Side-chain changes in a minibinder against a bacterial nucleotidyl transferase domain protein

The target was a bacterial protein containing a polymerase nucleotidyl transferase domain. Its site combined a hydrophobic patch on a helix, acidic groups on that helix and a nearby strand, and a basic stretch where a loop entered another helix.

Target sequence: MKTLEEIKEWLVQHQSVLQERYQIRELGIFGSYIRQEQTESSDVDVLVEFSKTPSLLKFVNLENYLSDNLGVKVDLVHKAGLKPRIGKRILAEVVYL

The starting binder, with 81 residues and three helices: SEEAEELLMRIIDKLVKMLRRAFDDDGGEEISEEEKRRRMRELVRRLRRYYRREAREEGDEEEYRLIEDAFDELERLIDSQ

Computed backbone of the complex, before any changes:
């Protein structure tokens, strides 16, 4: 099981590629990994903001790219698509890179 | 063909996750299964309209077909419950 620090290091190391290929403005981690409640089956919850909103296919491809390279299942969440109630809870705990 | 089928399943899985998150935010704690299904259909219809338009404007014919197939399957899953 990868640690939060290993996940953060990989994302920081690849930030320029992610920004150029997928027009990412900002990345954050939230959920069980931040709360240290993750299990071996837990997804890594990643919050993303784009400078240009991608198509659904490109968004799914980004999620798959992250999952494949991190070796854990990534649940990619678009910040701009969050509804107010869940958005407040996510933003209260998110750790940005 | 196998690559396209895998991509289709990943799109469906992502749509299901998005629906679950949106449905939980609506606070439907004590609603009937019939009402849950009705709200789910409405949400799926709105998502379908949004992504169909996006696929036509930025995608090619293959991408448009994949999006349509994903929503067709999603609707079948909802109706089978």
């Amino acid at each position: 099981m990868k640690t939060l620090e290993e996940i953060k290091e990989w994302l920081v190391q690849h930030q320029s590629v992610l920004q150029e290929r997928y027009q990412i403005r900002e990345l954050g981690i939230f959920g069980s990994y931040i709360r240290q409640e993750q299990t071996e089956s837990s997804d890594v919850d990643v919050l993303v903001e784009f400078s240009k909103t991608p198509s659904l296919l490109k968004f799914v491809n980004l999620e798959n790219y992250l999952s494949d390279n991190l070796g854990v299942k990534v649940d990619l969440v678009h910040k701009a698509g969050l509804k107010p109630r869940i958005g407040k809870r996510i933003l209260a705990e998110v750790v940005y890179l | 063909s196998e690559e396209a089928e895998e991509l289709l399943m990943r799109i469906i899985d992502k749509l299901v996750k998005m629906l679950r998150r949106a449905f939980d935010d609506d606070g439907g704690e004590e609603i009937s299964e019939e009402e849950k299904r009705r709200r789910m259909r409405e949400l799926v219809r709105r998502l379908r309209r949004y992504y169909r338009r996006e696929a036509r404007e930025e995608g090619d014919e293959e991408e448009y077909r994949l999006i349509e197939d994903a929503f067709d399957e999603l609707e079948r899953l909802i109706d089978s419950q």

Binder helix 1 supplied most of the starting interface, running from target L56, L57 and V60, past acidic E63 and D75, to K83, R85 and I86. Helices 2 and 3 met target S55, L56 and L57. All structures and effects on binding were computed, not measured. Each step changed binder residues in the running best, initially the starting design.

The D25N+Y51F+I67L variant's engagement with the target was predicted to fade. Binder D25 had hydrogen-bonded to the backbone of target R85 and I86, near the start of a helix, where a negative charge is generally welcome. Binder Y51 and I67 had rested against target L56. The variant could not be placed reliably, and no single change could be blamed.

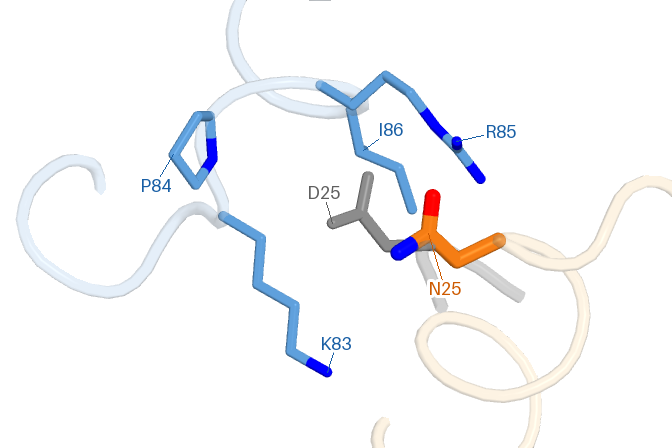
D25N beside target K83, R85 and I86, with the old side chain gray, the new one orange and target residues blue. The close-ups each come from a single predicted structure, whose polar contacts are dashed; a bond that most other predictions lack is treated as absent in the text.

Predicted binding under K17R+R21Y+E54K+E63L was impaired. Binder K17 and R21 had formed salt bridges with target D43 and D75, respectively, while binder E54 and E63 met target S55. Removing the charge at 21 or the hydrogen bond at 63 may have mattered, but no dependable complex emerged to show it.

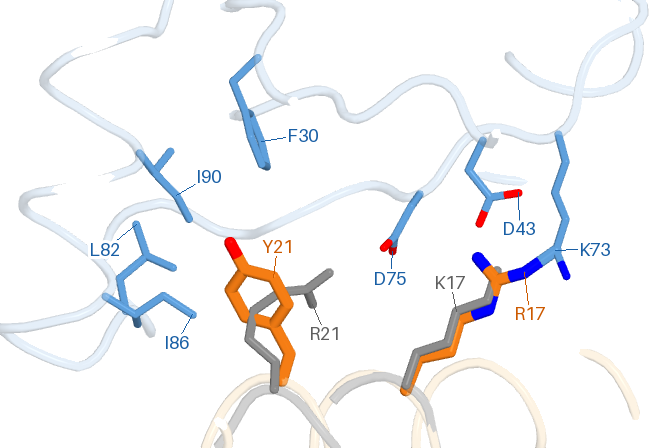
R21Y and K17R near target D43, K73, D75 and I86.

K14R gave a predicted affinity loss. The binder's lysine had lain across target F59 and V60, bridged target E63 and D75, and hydrogen-bonded to the L76 backbone. Arginine kept the charge yet left the binding mode uncertain, suggesting that its broad, flat tip fitted this spot less well than a compact amine.

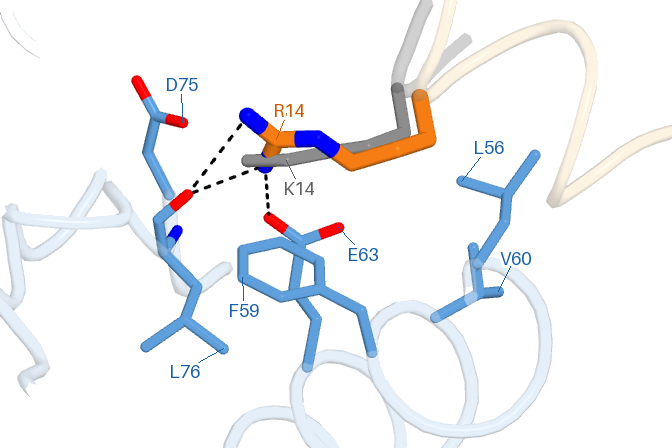
K14R among target F59, V60, E63, D75 and L76.

The K17E variant's modelled engagement weakened. On binder helix 1, K17 had paired with target D43, although it also lay near the positive target K73. The new contacts were unresolved, but glutamate plausibly suffered more from nearby target D43 and D75 than it gained from K73.

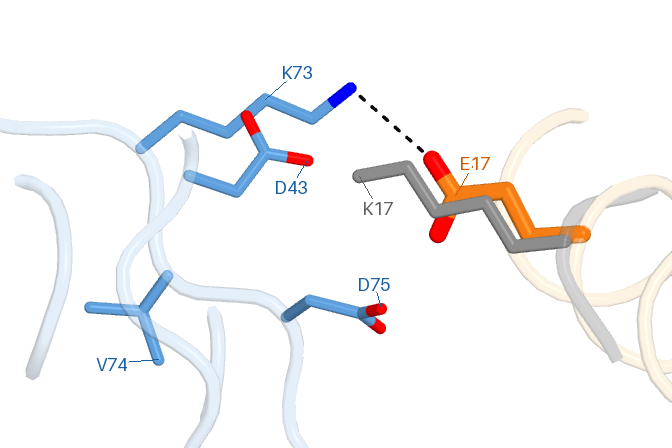
K17E near target D43, K73 and D75.

Binding under K14Y was predicted to suffer, and no trustworthy placement was found. Tyrosine could offer a ring to target F59, but no positive charge to target E63 and D75. Together with the arginine result, this suggested that both charge and shape mattered at binder position 14.

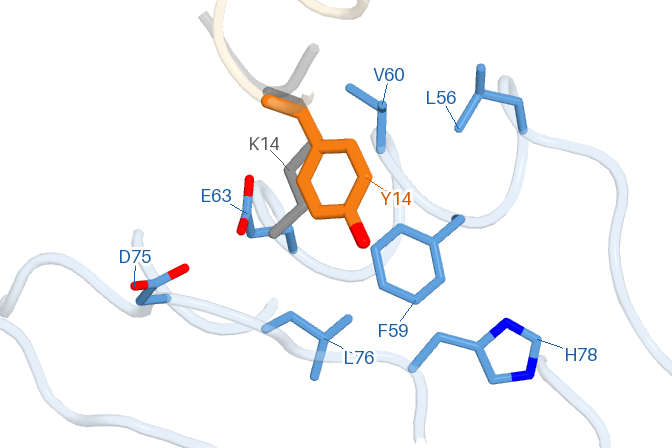
K14Y with target F59, E63, D75 and H78.

L15M+K17E+D25W brought a loss in computed affinity, with no settled orientation on the target. Binder L15 had touched target L56. Besides altering that contact, the variant repeated the charge reversal at 17 and put a bulky ring where binder D25 had bonded to the target backbone, so several causes were possible.

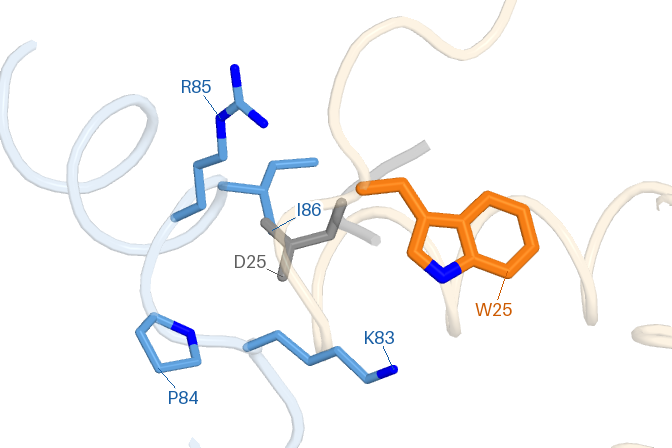
D25W, laid onto the earlier design's pose, beside target K83, R85 and I86.

The E63L variant's engagement was expected to diminish. On helix 3, binder E63 had hydrogen-bonded to target S55 while leaning against L57. Leucine might suit that hydrophobic neighbour but cannot bond to serine, a plausible cost, although its own position was unclear.

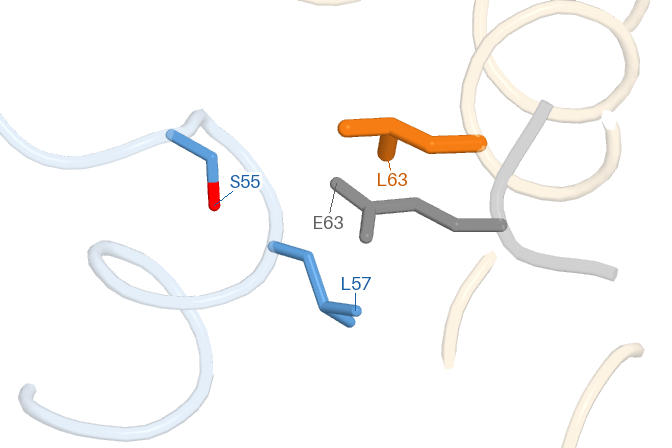
Binder E63L next to target S55 and L57.

Predicted binding under E54L was improved, and this variant became the running best. On binder helix 2, leucine lay against target S55 as glutamate had, perhaps covering that surface without the cost of partly burying a charge. Elsewhere, binder M18 gained contact with target F59, while binder K17 lost its salt bridge to target D43, which was apparently dispensable.

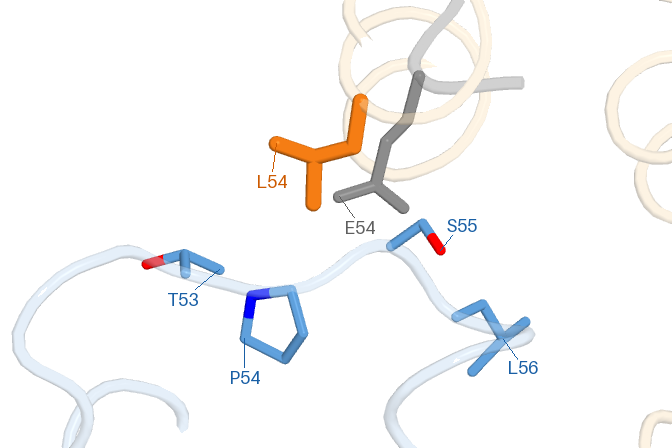
Binder E54L beside target T53, P54, S55 and L56.

D25S+L54F produced a large predicted affinity loss and no credible complex. Serine is shorter than aspartate and uncharged, so it may have held the backbone at target R85 and I86 poorly. Phenylalanine may also have crowded target S55, but the effects could not be separated.

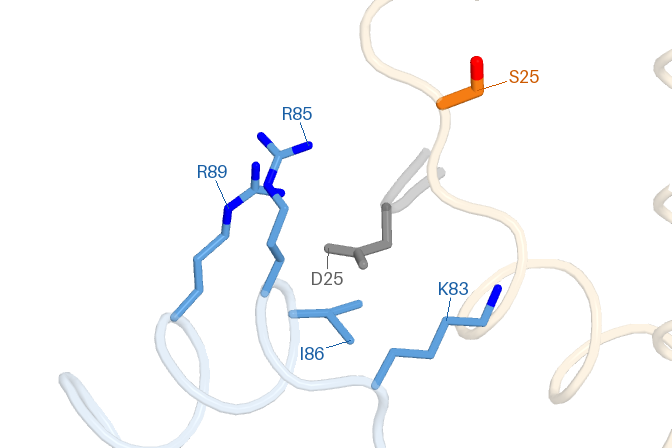
D25S, laid onto the earlier design's pose, near target K83, R85 and I86.

The I11V+K17R+A22D+D26E variant's engagement was predicted to intensify, and all four changes were carried forward. Binder R17 formed salt bridges with target E63 and D75, which K17 had lacked, and binder D22 settled against target K83, which alanine had only grazed. Binder V11 reached target V60 as well as L56, whereas binder E26 gave up aspartate's bridge to target K83. Binder D25 also gained a hydrogen bond to the target R85 backbone, and binder L66 met target L57. Better charge pairing at 17 was a reasonable explanation, though it was not isolated.

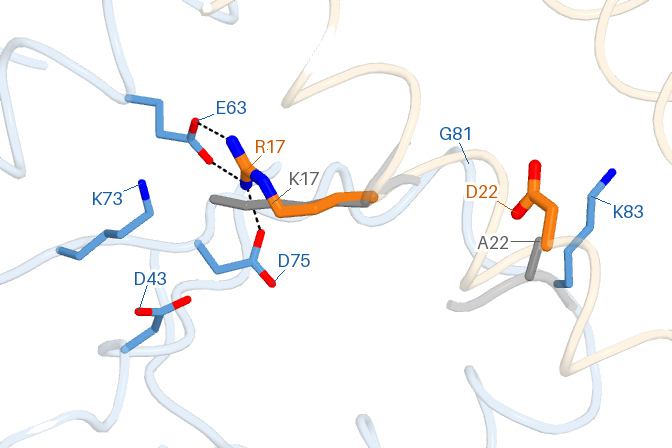
K17R and A22D with target D43, E63, D75 and K83.

Modelled binding under E63A was severely impaired. The binder's alanine still contacted target L57, but the hydrogen bond to target S55 was gone. Because this lone change kept the packing partner and removed the polar link, it pointed to that bond as glutamate's main contribution.

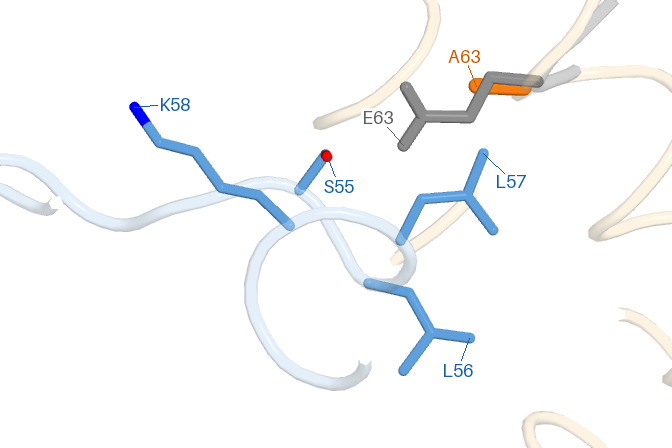
Binder E63A beside target S55, L56, L57 and K58.

D24E+E42R yielded a predicted affinity gain and became the running best. Neither binder position, on helices 1 and 2 respectively, made lasting contact with the target before or after. The contacts did not explain this result.

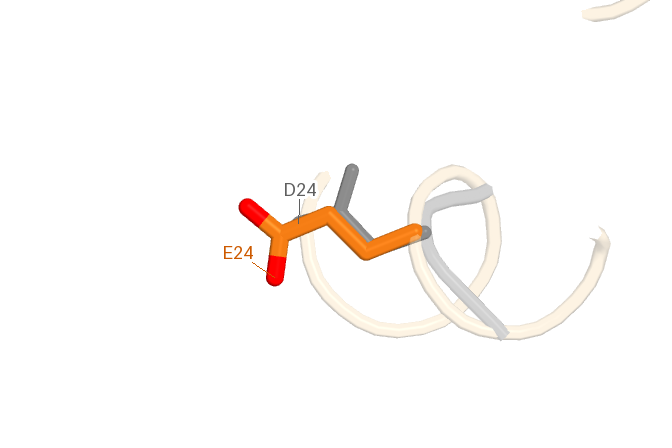
D24E, with no target residue close enough to be drawn.

The R17K+R21Y+E63L variant's computed engagement fell sharply. Binder R17 had bridged target E63 and D75, binder R21 had paired with that same D75, and binder E63 had bonded to target S55. No reliable arrangement remained. E63L had already been unfavorable alone, so the cost of the other changes was unknown.

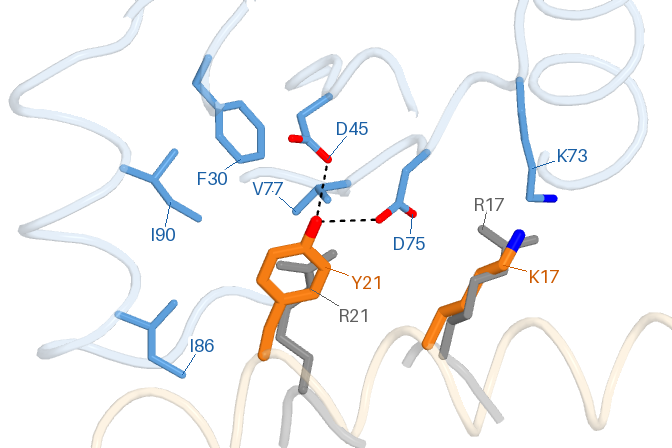
R21Y and R17K near target D45, D75, V77 and I86.

Binding under S32F+E58M+E63L+D69N was predicted to be greatly impaired. Binder S32, in a loop, and D69, on helix 3, had no consistent target partner, and binder E58 only brushed target S55. Losing the hydrogen bond from binder E63 was again a likely contributor, although the variant's contacts could not be established.

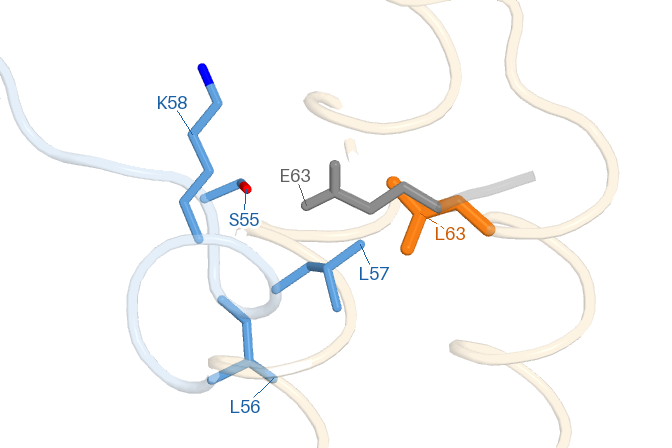
Binder E63L, laid onto the earlier design's pose, beside target S55 and L57.

V11I+R17K+D22A+E26D led to a predicted affinity loss. This step undid the four changes adopted together earlier. Binder K17 only skimmed target D43 and D75 where arginine had made salt bridges, binder I11 lost target V60, and binder A22 scarcely reached target K83. Binder D25 also lost its hydrogen bond to the target R85 backbone. A new bridge from binder R21 to target D45 apparently did not compensate, supporting the earlier changes as a group.

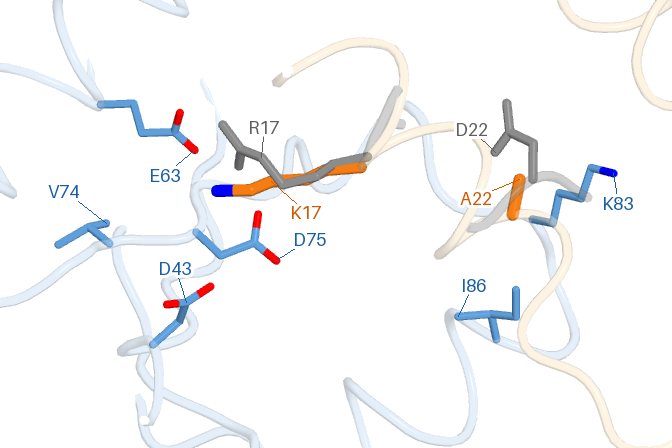
R17K and D22A with target D43, E63, D75 and K83.

The K14I+D25Y variant's engagement was predicted to fade steeply, and its placement was uncertain. Isoleucine could not reproduce lysine's bridges to target E63 and D75, while tyrosine replaced the small carboxylate at the backbone of target R85 and I86. Binder helix 1 probably lost polar anchoring in both places.

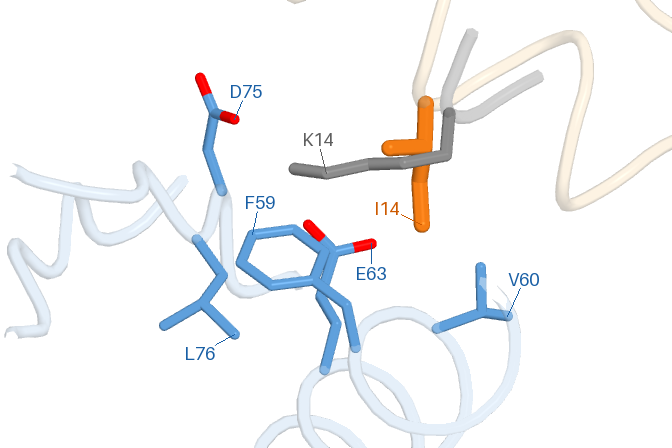
K14I among target F59, V60, E63, D75 and L76.

Computed binding under A4R+I12V+I67V was improved, and these changes joined the running best. Binder positions 4 and 12 had no stable target contact in either form, and on helix 3, V67 touched target L56 more lightly than isoleucine had. Binder R10 regained a hydrogen bond to target N64. A subtle repositioning was possible, but the changed residues' own contacts did not account for the gain.

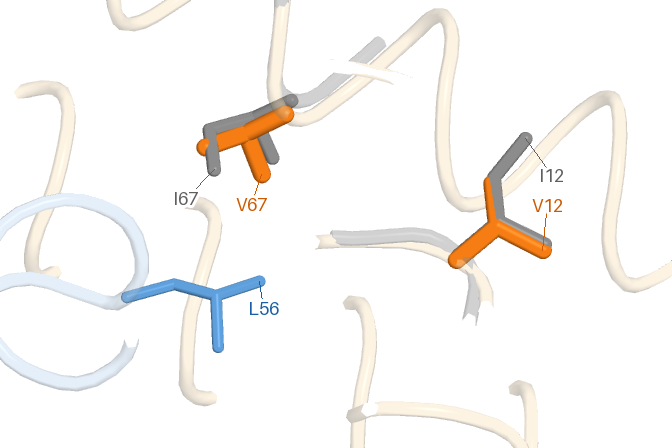
I67V and I12V with target L56.

R17E+E63M+L66E caused a large loss in predicted affinity, leaving no well-defined complex. It put a negative charge where binder R17 had paired with target E63 and D75, removed the carboxylate that bonded to target S55, and replaced a leucine facing target L57 with an acid. Each could have contributed.

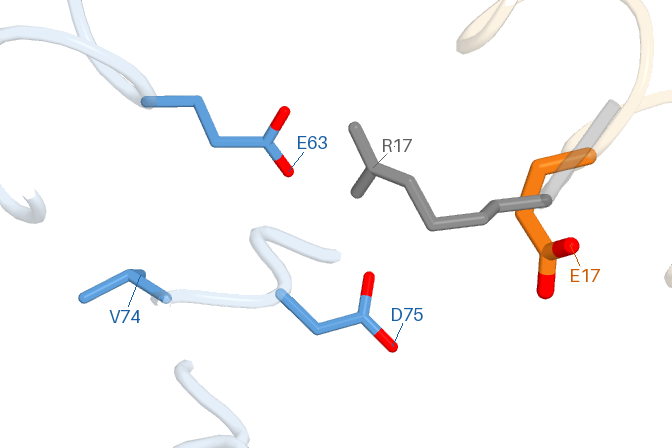
R17E near target E63, V74 and D75.

The D79E variant's engagement was expected to remain about steady, and the running best was kept. Neither acid at this position near the end of binder helix 3 held a target contact, so the extra length presumably mattered little.

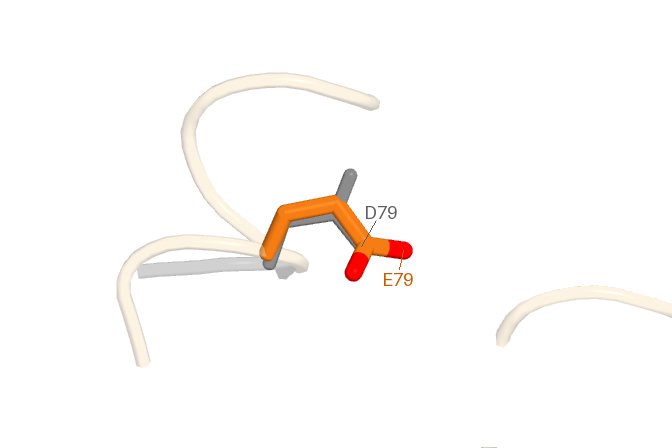
D79E, with no target residue near enough to be shown.

The best design overall carried A4R+I11V+I12V+K17R+A22D+D24E+D26E+E42R+E54L+I67V. It was predicted to bind far better than the start, with a confidently modelled interface.

Final sequence: SEEREELLMRVVDKLVRMLRRDFEDEGGEEISEEEKRRRMRRLVRRLRRYYRRLAREEGDEEEYRLVEDAFDELERLIDSQ

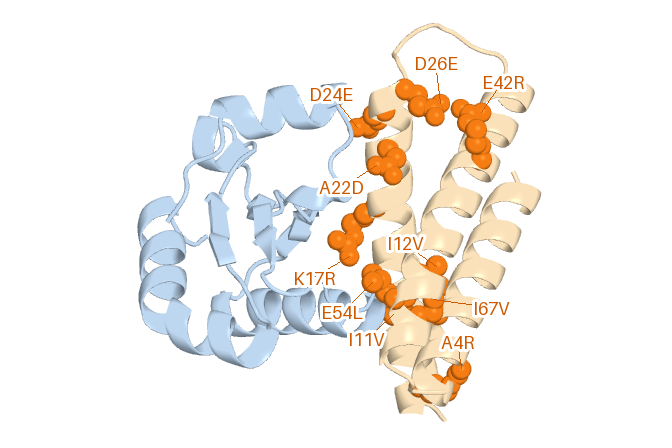
The whole final complex, with the target pale blue, the binder pale orange and side chains that differ from the start as orange spheres.

The predictions favored a binder that met target E63 and D75 with positive side chains: lysine specifically at 14, supported by arginines at 17 and 21. They also favored aspartate at binder 25 for the backbone of target R85 and I86, and glutamate at binder 63 for target S55. Single changes supported the choices at 14 and 63, whereas the arginines and D25 were judged mainly in combinations, as was binder D22 against target K83.

Around these polar contacts, the favored design covered target L56, L57, F59 and V60 with binder L7, V11, L15, M18, Y51 and L66, and set leucine at binder 54 against target T53 and S55. The predictions argued against a bulkier residue at binder 14, an acid at 17, or a nonpolar side chain at 63 and, less directly, against replacing binder R21 or D25.